# Nanobody design against an ABM domain-containing protein

Target, a bacterial ABM domain-containing protein: MNNNIIEMLTFKIKKEVTEEKILKLSKAFEEALKREVNGFIKRSLSKDCIGNKWIELIWWDSMESASIALDKIPKTCEFKEYCSILEDDESPLIYLKEVTSV

Starting nanobody (both chains numbered sequentially): QVQLVESGGGSVQAGGSLRLSCAASGYTDDILAMAWFRQAPGKGDERVAVIAVDLRRKNYADSVKGRFTISQDNAKNTVYLQMNSLKPEDTALYYCASKGSLRDLDNFDNWGQGTQVTVSS

Modelled complex:
């Protein structure tokens, strides 16, 4: 049985921020994920084709690993810098169980 | 440790507005979430609003959704609660809380003393 957990976050970036800037900060953030939490599997950052939202998916090997990330990752400078370019949002952080994949 | 000081409470007629402030001081670098709670006479604590500070994510109790707004000023380590369309049932002691983890956002580490809000008919 696949027990992978997908963390989903949607966000908008501040108007002054270029895509080059978000991609640079995103890469630094991804390196922090790999460094700090052993259960990190992979990450996908996508942009809405029509709108102005970004969607981040993070695969964790378990809910425990995702929970450890909630303690460790917010304390990193990479995360804080990444968050500094985001707009306020009411979209929830969602955890999904992967049912099927191909 | 973190110290939290609330201000902005008071008395207002139903339909009115108030804005609460919660200033954090001390070891604030570890704060990851802040929240507003309220306790009405004879009732338990209710979490009315939460903000994940760096993620800028906000959540509200159903009883206040659309009427209350939580916001923050990161430069001043301050969170606000804008309360609009106040009702007598909003009468309560309002207090803020902070937490150094994004886990279990119903259970907080540090608490303020509170500020009284009274809404009259």
């Amino acid at each position: 049985m696949n027990n992978n957990i997908i963390e989903m976050l949607t966000f908008k970036i501040k108007k002054e921020v270029t895509e080059e800037k978000i991609l640079k900060l995103s890469k630094a953030f991804e390196e922090a994920l790999k460094r700090e939490v052993n259960g990190f599997i992979k990450r996908s950052l996508s942009k809405d084709c029509i709108g102005n939202k970004w969607i981040e998916l993070i695969w964790w090997d378990s809910m425990e690993s995702a929970s450890i990330a909630l303690d460790k990752i917010p304390k990193t400078c990479e995360f804080k810098e990444y968050c500094s370019i985001l707009e306020d949002d009411e979209s929830p952080l969602i955890y999904l169980k992967e049912v099927t994949s191909v | 440790q973190v110290q939290l000081v609330e201000s902005g409470g008071g008395s207002v007629q139903a339909g009115g507005s108030l804005r609460l402030s919660c200033a954090a001081s001390g070891y604030t670098d570890d704060i990851l979430a802040m929240a507003w709670f309220r306790q009405a006479p004879g009732k338990g604590d209710e979490r009315v609003a939460v903000i994940a500070v760096d993620l800028r994510r906000k959540n509200y109790a159903d009883s206040v959704k659309g009427r209350f707004t939580i916001s923050q000023d990161n430069a001043k380590n301050t969170v606000y609660l804008q309360m609009n369309s106040l009702k007598p049932e909003d009468t309560a002691l309002y207090y803020c809380a902070s937490k150094g983890s994004l886990r279990d956002l119903d259970n907080f580490d540090n608490w303020g003393q509170g500020t009284q809000v009274t809404v009259s008919s």

All structures and changes in binding described here were predicted by computation, and none was measured.

## CDR2 and CDR3 at the target's acidic side chains

The first round combined p.Arg56Pro in the binder's CDR2 with p.Ser101Arg and p.Leu102Arg in CDR3. Arg56 had bonded to the target's Asp88 and the backbone of Leu86 and Asp89, Ser101 had hydrogen-bonded to Asp71, and Leu102 had rested on Leu70 and Pro74. Once these changes were introduced, the nanobody became a far weaker binder in the prediction. It could not be placed reliably, but proline lacks a backbone hydrogen-bond donor, and arginine probably suited the nonpolar patch poorly.

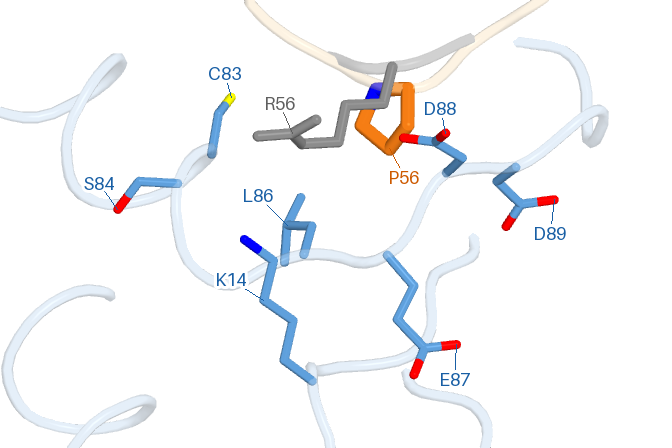
The change p.Arg56Pro, overlaid on the earlier pose near Leu86, Asp88 and Asp89, with the old side chain gray, the new one orange and target residues blue. Each close-up shows one of several predicted models, with close polar atoms joined by dashes; a bond that most other predictions lack is treated as absent in the text.

Next came p.Asp29Leu, p.Leu102His and p.Arg103Lys. Asp29, in CDR1, had grazed the target's Lys80, Leu102 had covered Leu70 and Pro74, and Arg103 had engaged Ser67 and Asp71. This yielded a binder predicted to grip much less firmly than the starting design. Its position was uncertain, though keeping a positive charge at 103 was evidently not enough in this combination.

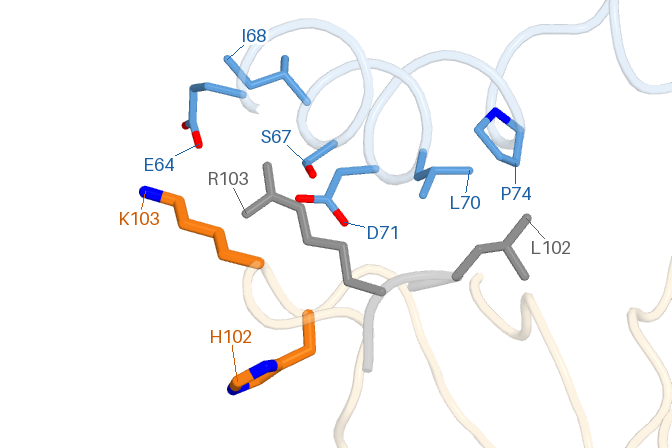
The changes p.Arg103Lys and p.Leu102His, overlaid on the earlier pose beside target Ser67, Asp71 and Pro74.

The third round made p.Asp54Ser, p.Arg56Lys and p.Arg57Asn, all in CDR2. These residues had formed salt bridges with the target's Lys80, Asp88 and Asp89, respectively. The changes left the predicted hold looser. No dependable structure emerged, and lost charge pairing was a possible cause.

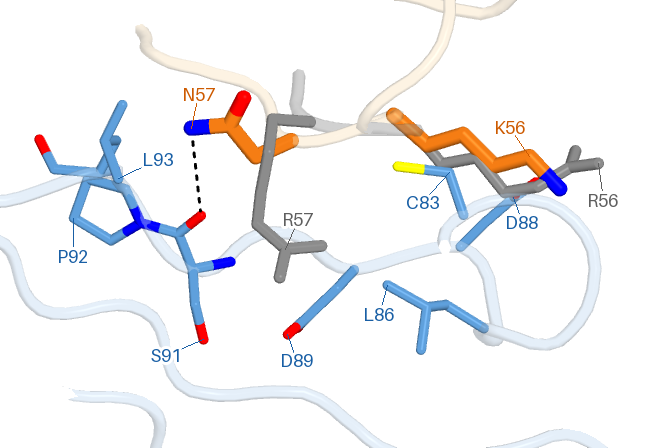
The changes p.Arg56Lys and p.Arg57Asn near target Asp88, Asp89 and Ser91.

## CDR1 and CDR2 around the target's Pro74 and Phe79

Another round joined p.Asp54Phe, p.Leu55Ile and p.Lys58Thr. Asp54 and Leu55 had both touched the target's Phe79, while Asp54 paired with Lys80 and Lys58 with Asp88. With these changes, the model suggested, the binder might well bind less avidly. The new contacts were unresolved, but added hydrophobic bulk may not have repaid the lost salt bridges.

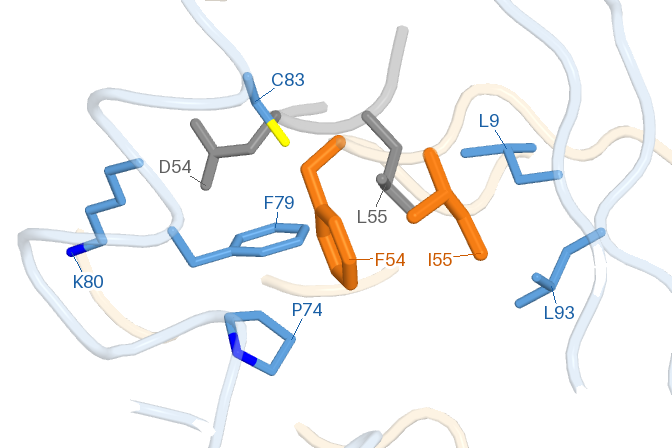
The changes p.Asp54Phe and p.Leu55Ile near target Phe79, Lys80 and Cys83.

The change p.Leu32Asn was tried alone, at a CDR1 residue that had leaned on the target's Pro74 and Lys75. Once it was introduced, predicted binding became weaker. The pose was unsettled, perhaps because asparagine offered proline less nonpolar surface.

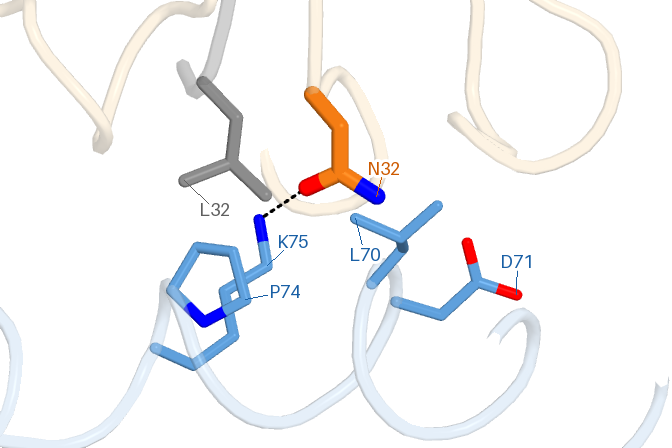
The change p.Leu32Asn beside target Pro74 and Lys75.

The following round paired p.Asp29Gly with p.Leu102Val. Asp29 had only skimmed the target's Lys80, whereas Leu102 had sat against Leu70 and Pro74. The pair yielded a much less firm predicted grip than the starting design's. No trustworthy placement was found; valine may have been too short, or glycine may have slackened CDR1.

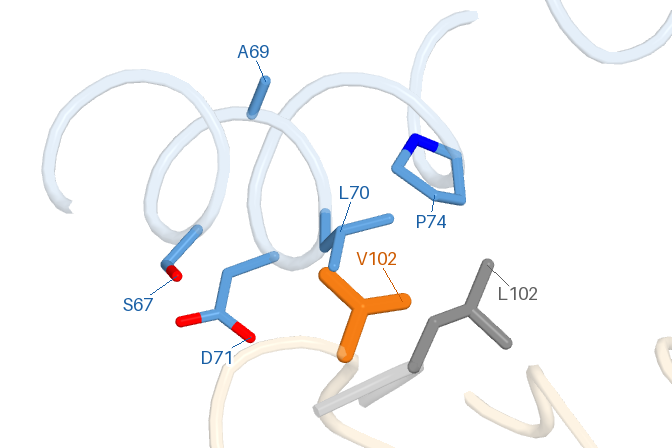
The change p.Leu102Val, overlaid on the earlier pose by target Leu70 and Pro74.

Then p.Leu32Asn returned, together with p.Asp54Gln. Leu32 had contacted the target's Pro74 and Lys75, and Asp54 had lain against Phe79 and Cys83 while pairing with Lys80. The combination left the predicted hold tighter, and both changes were carried forward.

Asn32 still touched Pro74. Gln54 gave up the salt bridge but stayed against Phe79, Lys80 and Cys83, and hydrogen-bonded to the backbone of Pro74. Elsewhere, the binder's Leu102 gained a backbone bond to Leu70 and Arg103 a salt bridge to Glu64, while Arg56 lost its bond to Leu86. Since p.Leu32Asn alone had hurt, the longer, hydrogen-donating glutamine probably made the difference, alone or together with Asn32.

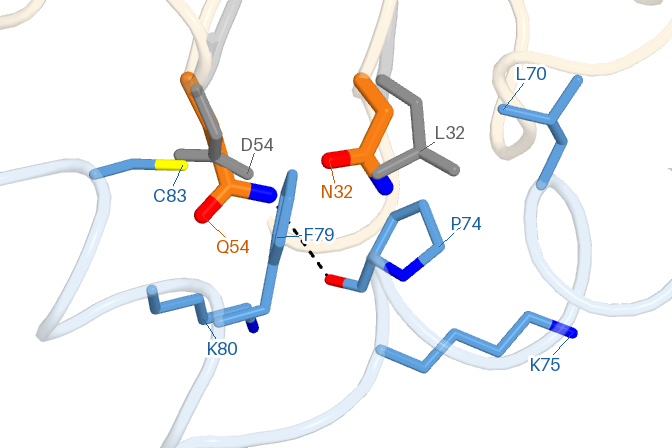
The changes p.Asp54Gln and p.Leu32Asn among target Pro74, Phe79, Lys80 and Cys83.

## CDR2 along the target's Glu87–Ser91 loop, with CDR1 and CDR3

The next round introduced p.Arg57Phe, p.Ser101His and p.Arg103His. Arg57 had linked the target's Asp89 with Leu9, Thr10 and Ser91; Ser101 had bonded to Leu70 and Asp71, and Arg103 to Glu64 and Asp71. With these changes, the binder was expected to bind far less avidly than the best design so far. Its pose was doubtful, but largely uncharged rings were probably poor partners for the carboxylates.

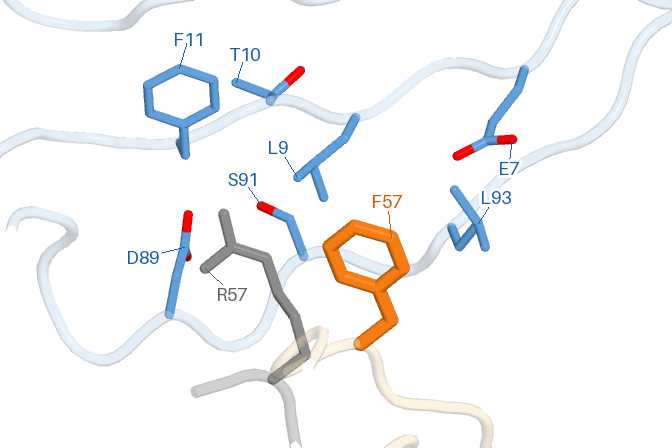
The change p.Arg57Phe near target Leu9, Thr10 and Asp89.

The change p.Arg56Lys was then tested by itself. Arg56 had touched the target's Glu87 and paired with Asp88, close to the like-charged Lys14. Once lysine was introduced, the nanobody became a tighter predicted binder, and the change was kept. Lys56 lost the salt bridge and remained near Lys14, but hydrogen-bonded to the backbone of Ser84 and Leu86 and retained the main-chain bond to Asp89. Its compact ammonium tip probably fitted among the carbonyls better than arginine's broad one. The setback in the third round therefore probably came from the accompanying changes.

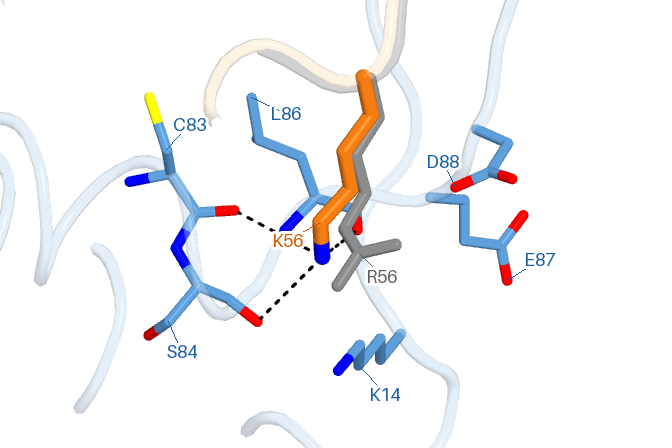
The change p.Arg56Lys near target Lys14, Ser84, Leu86 and Asp88.

A further round combined p.Asp29Asn, p.Arg57His and p.Arg103Trp. Asp29 had brushed the target's Lys80, Arg57 had reached Leu9, Thr10, Asp89 and Ser91, and Arg103 had paired with Glu64 and Asp71. These yielded a binder modelled to grip far less firmly than the best design so far. Its contacts could not be established, though losing both arginines from an acidic surface was a plausible cause.

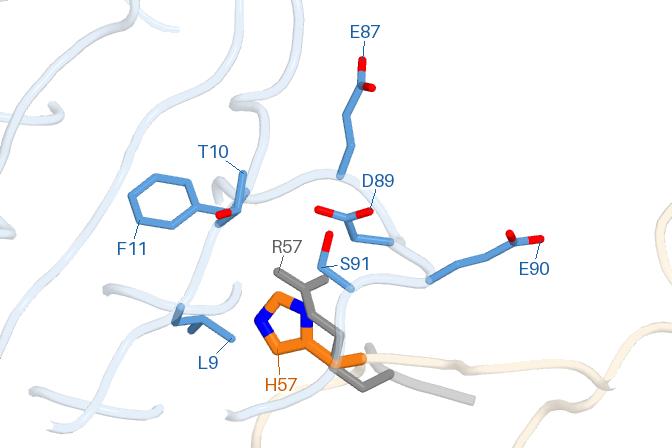
The change p.Arg57His near target Thr10, Asp89 and Ser91.

The reversal p.Asn32Leu came with p.Leu55Ile and p.Lys56Gly. Asn32 had met the target's Pro74, Leu55 had nestled against Leu9, Phe79 and Leu93, and Lys56 had bonded to Ser84 and Leu86. The changes left the predicted hold much looser. No clear arrangement emerged, but glycine had no side chain to reach the carbonyls, which may have contributed.

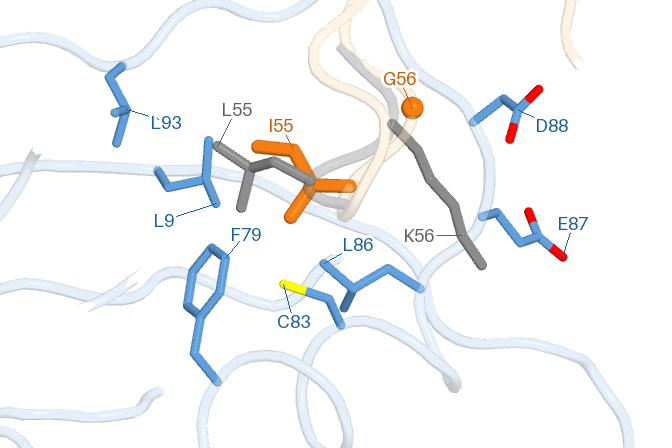
The changes p.Lys56Gly and p.Leu55Ile, overlaid on the earlier pose near target Phe79, Leu86 and Asp88.

The next changes were p.Ala52Leu and p.Val53Ile in CDR2 and p.Ser101Thr in CDR3. Ala52 and Val53 had no lasting contact with the target, while Ser101 hydrogen-bonded to its Asp71. With these, the binder might well bind more avidly, according to the prediction, and all three were carried forward.

Thr101 kept the bond to Asp71, and Leu52 and Ile53 stayed off the target. The binder's Leu55 exchanged contact with Leu9 for Cys83, and Arg57 lost its bond to Ser91. The contacts did not explain the gain; the larger side chains may have steadied the loops.

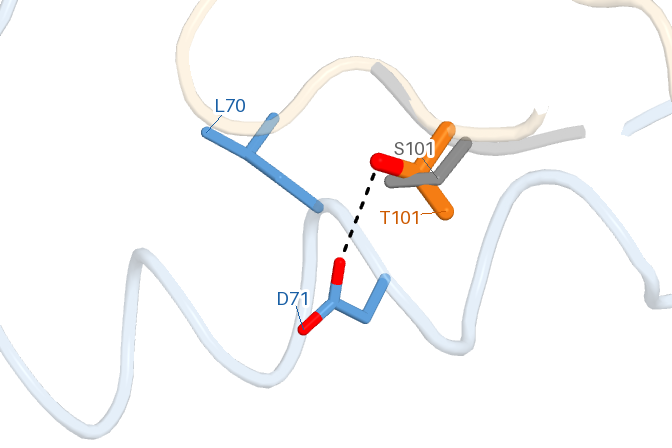
The change p.Ser101Thr beside target Leu70 and Asp71.

Then p.Lys56Ser was paired with p.Arg103Tyr. Lys56 had bonded to the backbone of the target's Cys83, Ser84 and Leu86, and Arg103 to the side chains of Glu64 and Asp71. Once both were introduced, predicted binding became far weaker. The complex was poorly defined, and neutral hydroxyls probably could not stand in for the charged tips.

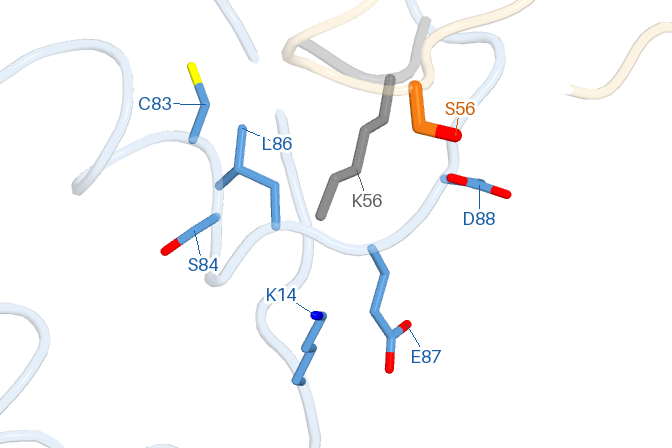
The change p.Lys56Ser, overlaid on the earlier pose near target Cys83, Ser84 and Leu86.

The change p.Arg57Ser was made alone. Arg57 had lain along the target's Leu9, bonded to the backbone of Thr10 and formed a salt bridge with Asp89. Serine yielded a much less firm predicted grip than that of the best design so far.

Ser57 bonded instead to the backbone of Ser91 and Leu93. The binder's Leu52 reached Leu93 and Lys58 paired with Glu90, but Lys56 lost its bond to Ser84, and both lysines lost their main-chain bonds to Asp89. The long, charged arginine therefore seemed to keep this stretch of CDR2 aligned with the target's loop.

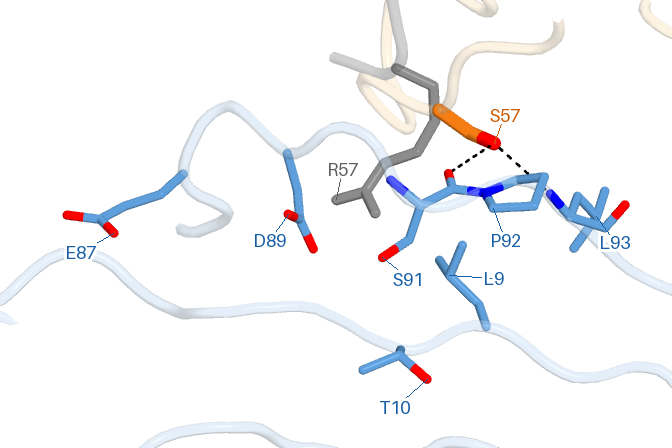
The change p.Arg57Ser near target Thr10, Asp89, Ser91 and Leu93.

## CDR3 on the target's Glu64–Pro74 stretch, with CDR2

Another round brought together p.Arg57Gly, p.Leu102Val and p.Arg103Asn. Arg57 had paired with the target's Asp89, Leu102 had covered Leu70 and Pro74, and Arg103 had paired with Glu64 and Asp71. The changes left the modelled hold far looser. No pose was convincing, possibly because both loops had lost reach and charge.

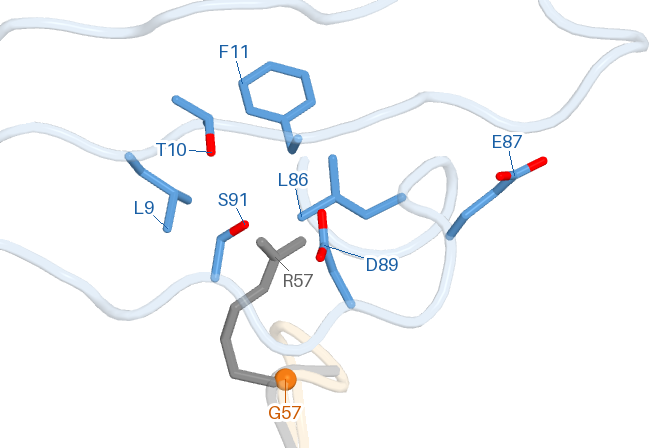
The change p.Arg57Gly, overlaid on the earlier pose near target Leu9, Thr10 and Asp89.

The single change p.Leu102Glu followed. Leu102 had rested on the target's Leu70 and Pro74, with a backbone bond to Leu70. With glutamate, the binder was predicted to bind much less avidly. Its placement was unreliable, but a carboxylate on a nonpolar patch, close to the target's Asp71, was probably costly. Every replacement tried here may have lacked leucine's combination of length and hydrophobicity.

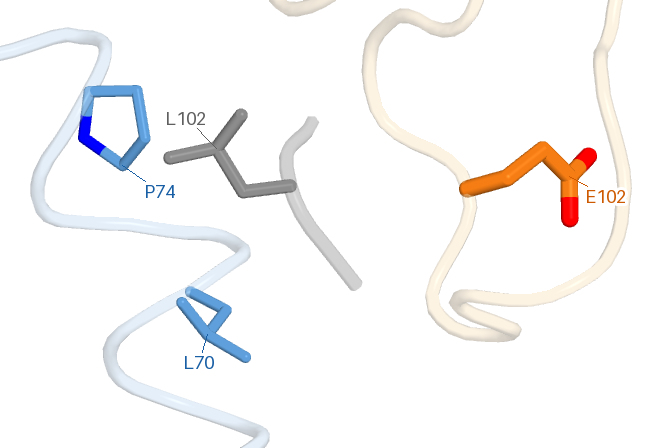
The change p.Leu102Glu, overlaid on the earlier pose by target Leu70 and Pro74.

Next were p.Lys58His and p.Arg103Asn. Lys58 had formed a salt bridge with the target's Asp88, and Arg103 with Glu64 and Asp71. Once these were introduced, the nanobody became a weaker predicted binder. His58 kept the main-chain bond to Asp89 and touched Glu90, while Asn103 bonded to Ser67 and touched Leu70. The binder's Arg57 regained Ser91, but Thr101 lost its bond to Asp71. The neutral contacts apparently did not make up for the salt bridges.

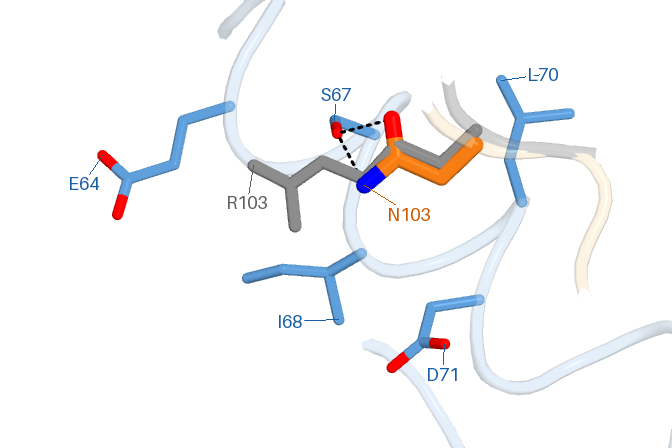
The change p.Arg103Asn near target Glu64, Ser67, Leu70 and Asp71.

The following round made p.Leu55Val, p.Arg57Gln and p.Leu102Asn. Leu55 had touched the target's Phe79 and Cys83, Arg57 its Leu9, Thr10 and Asp89, and Leu102 its Leu70 and Pro74. These yielded a binder computed to grip far less firmly than the best design so far. The pose was indeterminate; reduced nonpolar contact and the missing charge could each have contributed.

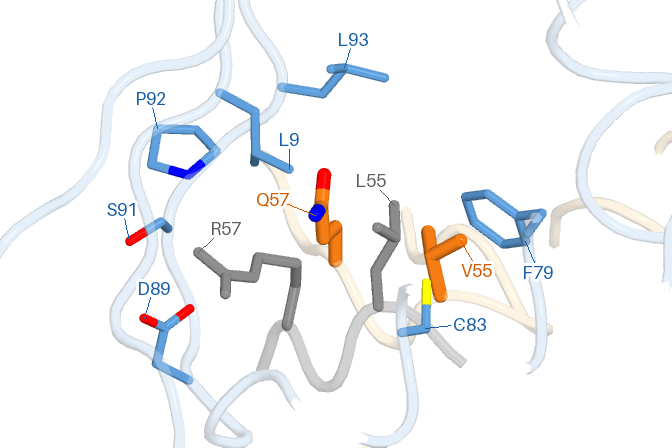
The changes p.Arg57Gln and p.Leu55Val near target Leu9, Phe79, Cys83 and Asp89.

Then came p.Lys56Gly, p.Thr101Ser and p.Arg103Leu. Lys56 had bonded to the backbone of the target's Cys83, Ser84 and Leu86, Thr101 to Asp71, and Arg103 to Glu64 and Asp71. They left the predicted hold much looser. The structure was uncertain, but serine at 101 had been tolerated earlier, so suspicion fell mainly on the two lost charges.

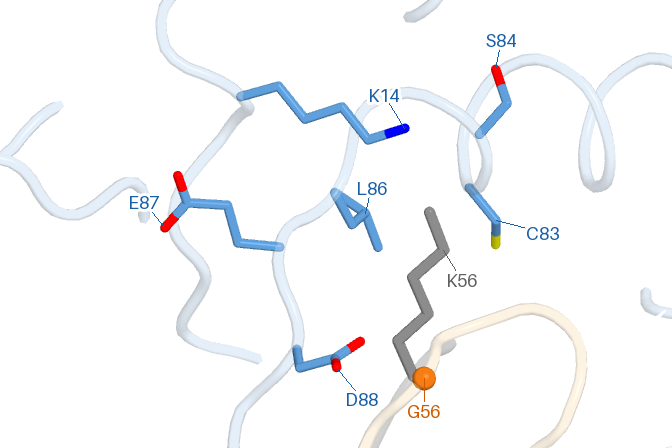
The change p.Lys56Gly, overlaid on the earlier pose near target Cys83, Ser84 and Leu86.

## The whole interface

The best design overall carried p.Leu32Asn, p.Ala52Leu, p.Val53Ile, p.Asp54Gln, p.Arg56Lys and p.Ser101Thr. It was predicted to bind far better than the starting design, with moderate confidence in the modelled interface.

Final nanobody: QVQLVESGGGSVQAGGSLRLSCAASGYTDDINAMAWFRQAPGKGDERVAVILIQLKRKNYADSVKGRFTISQDNAKNTVYLQMNSLKPEDTALYYCASKGTLRDLDNFDNWGQGTQVTVSS

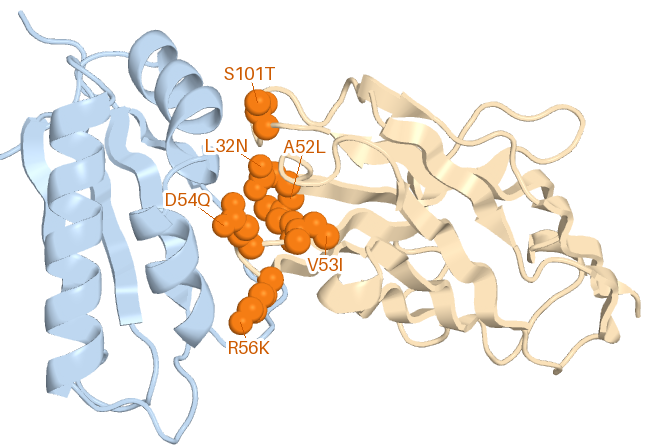
The final complex, with the target pale blue, the binder pale orange and side chains differing from the start as orange spheres.

The predictions favored positive side chains in CDR2 along the target's acidic loop. The binder's Arg57, spanning Leu9, Thr10 and Asp89, had the clearest support. Lysine was preferred to arginine at 56, where it reached the target's backbone carbonyls, and Lys58 paired with Asp88. Beside the target's Phe79 and Cys83, the favored residues were Leu55 and a neutral hydrogen-bond donor, Gln54. Asn32 was favorable only in company with Gln54.

In CDR3, the predictions favored a small hydroxyl side chain at 101 for the target's Asp71, leucine at 102 for Leu70 and Pro74, and arginine at 103 for Glu64 and Asp71. The binder's Leu52, Ile53 and Thr101 were supported only as a group.

The clearest things to avoid were a short neutral residue at 57 and a negative charge at 102. Every design that replaced Arg103, or removed the positive charge at 56 or 58, was also predicted to bind less well, although those changes were never tested alone.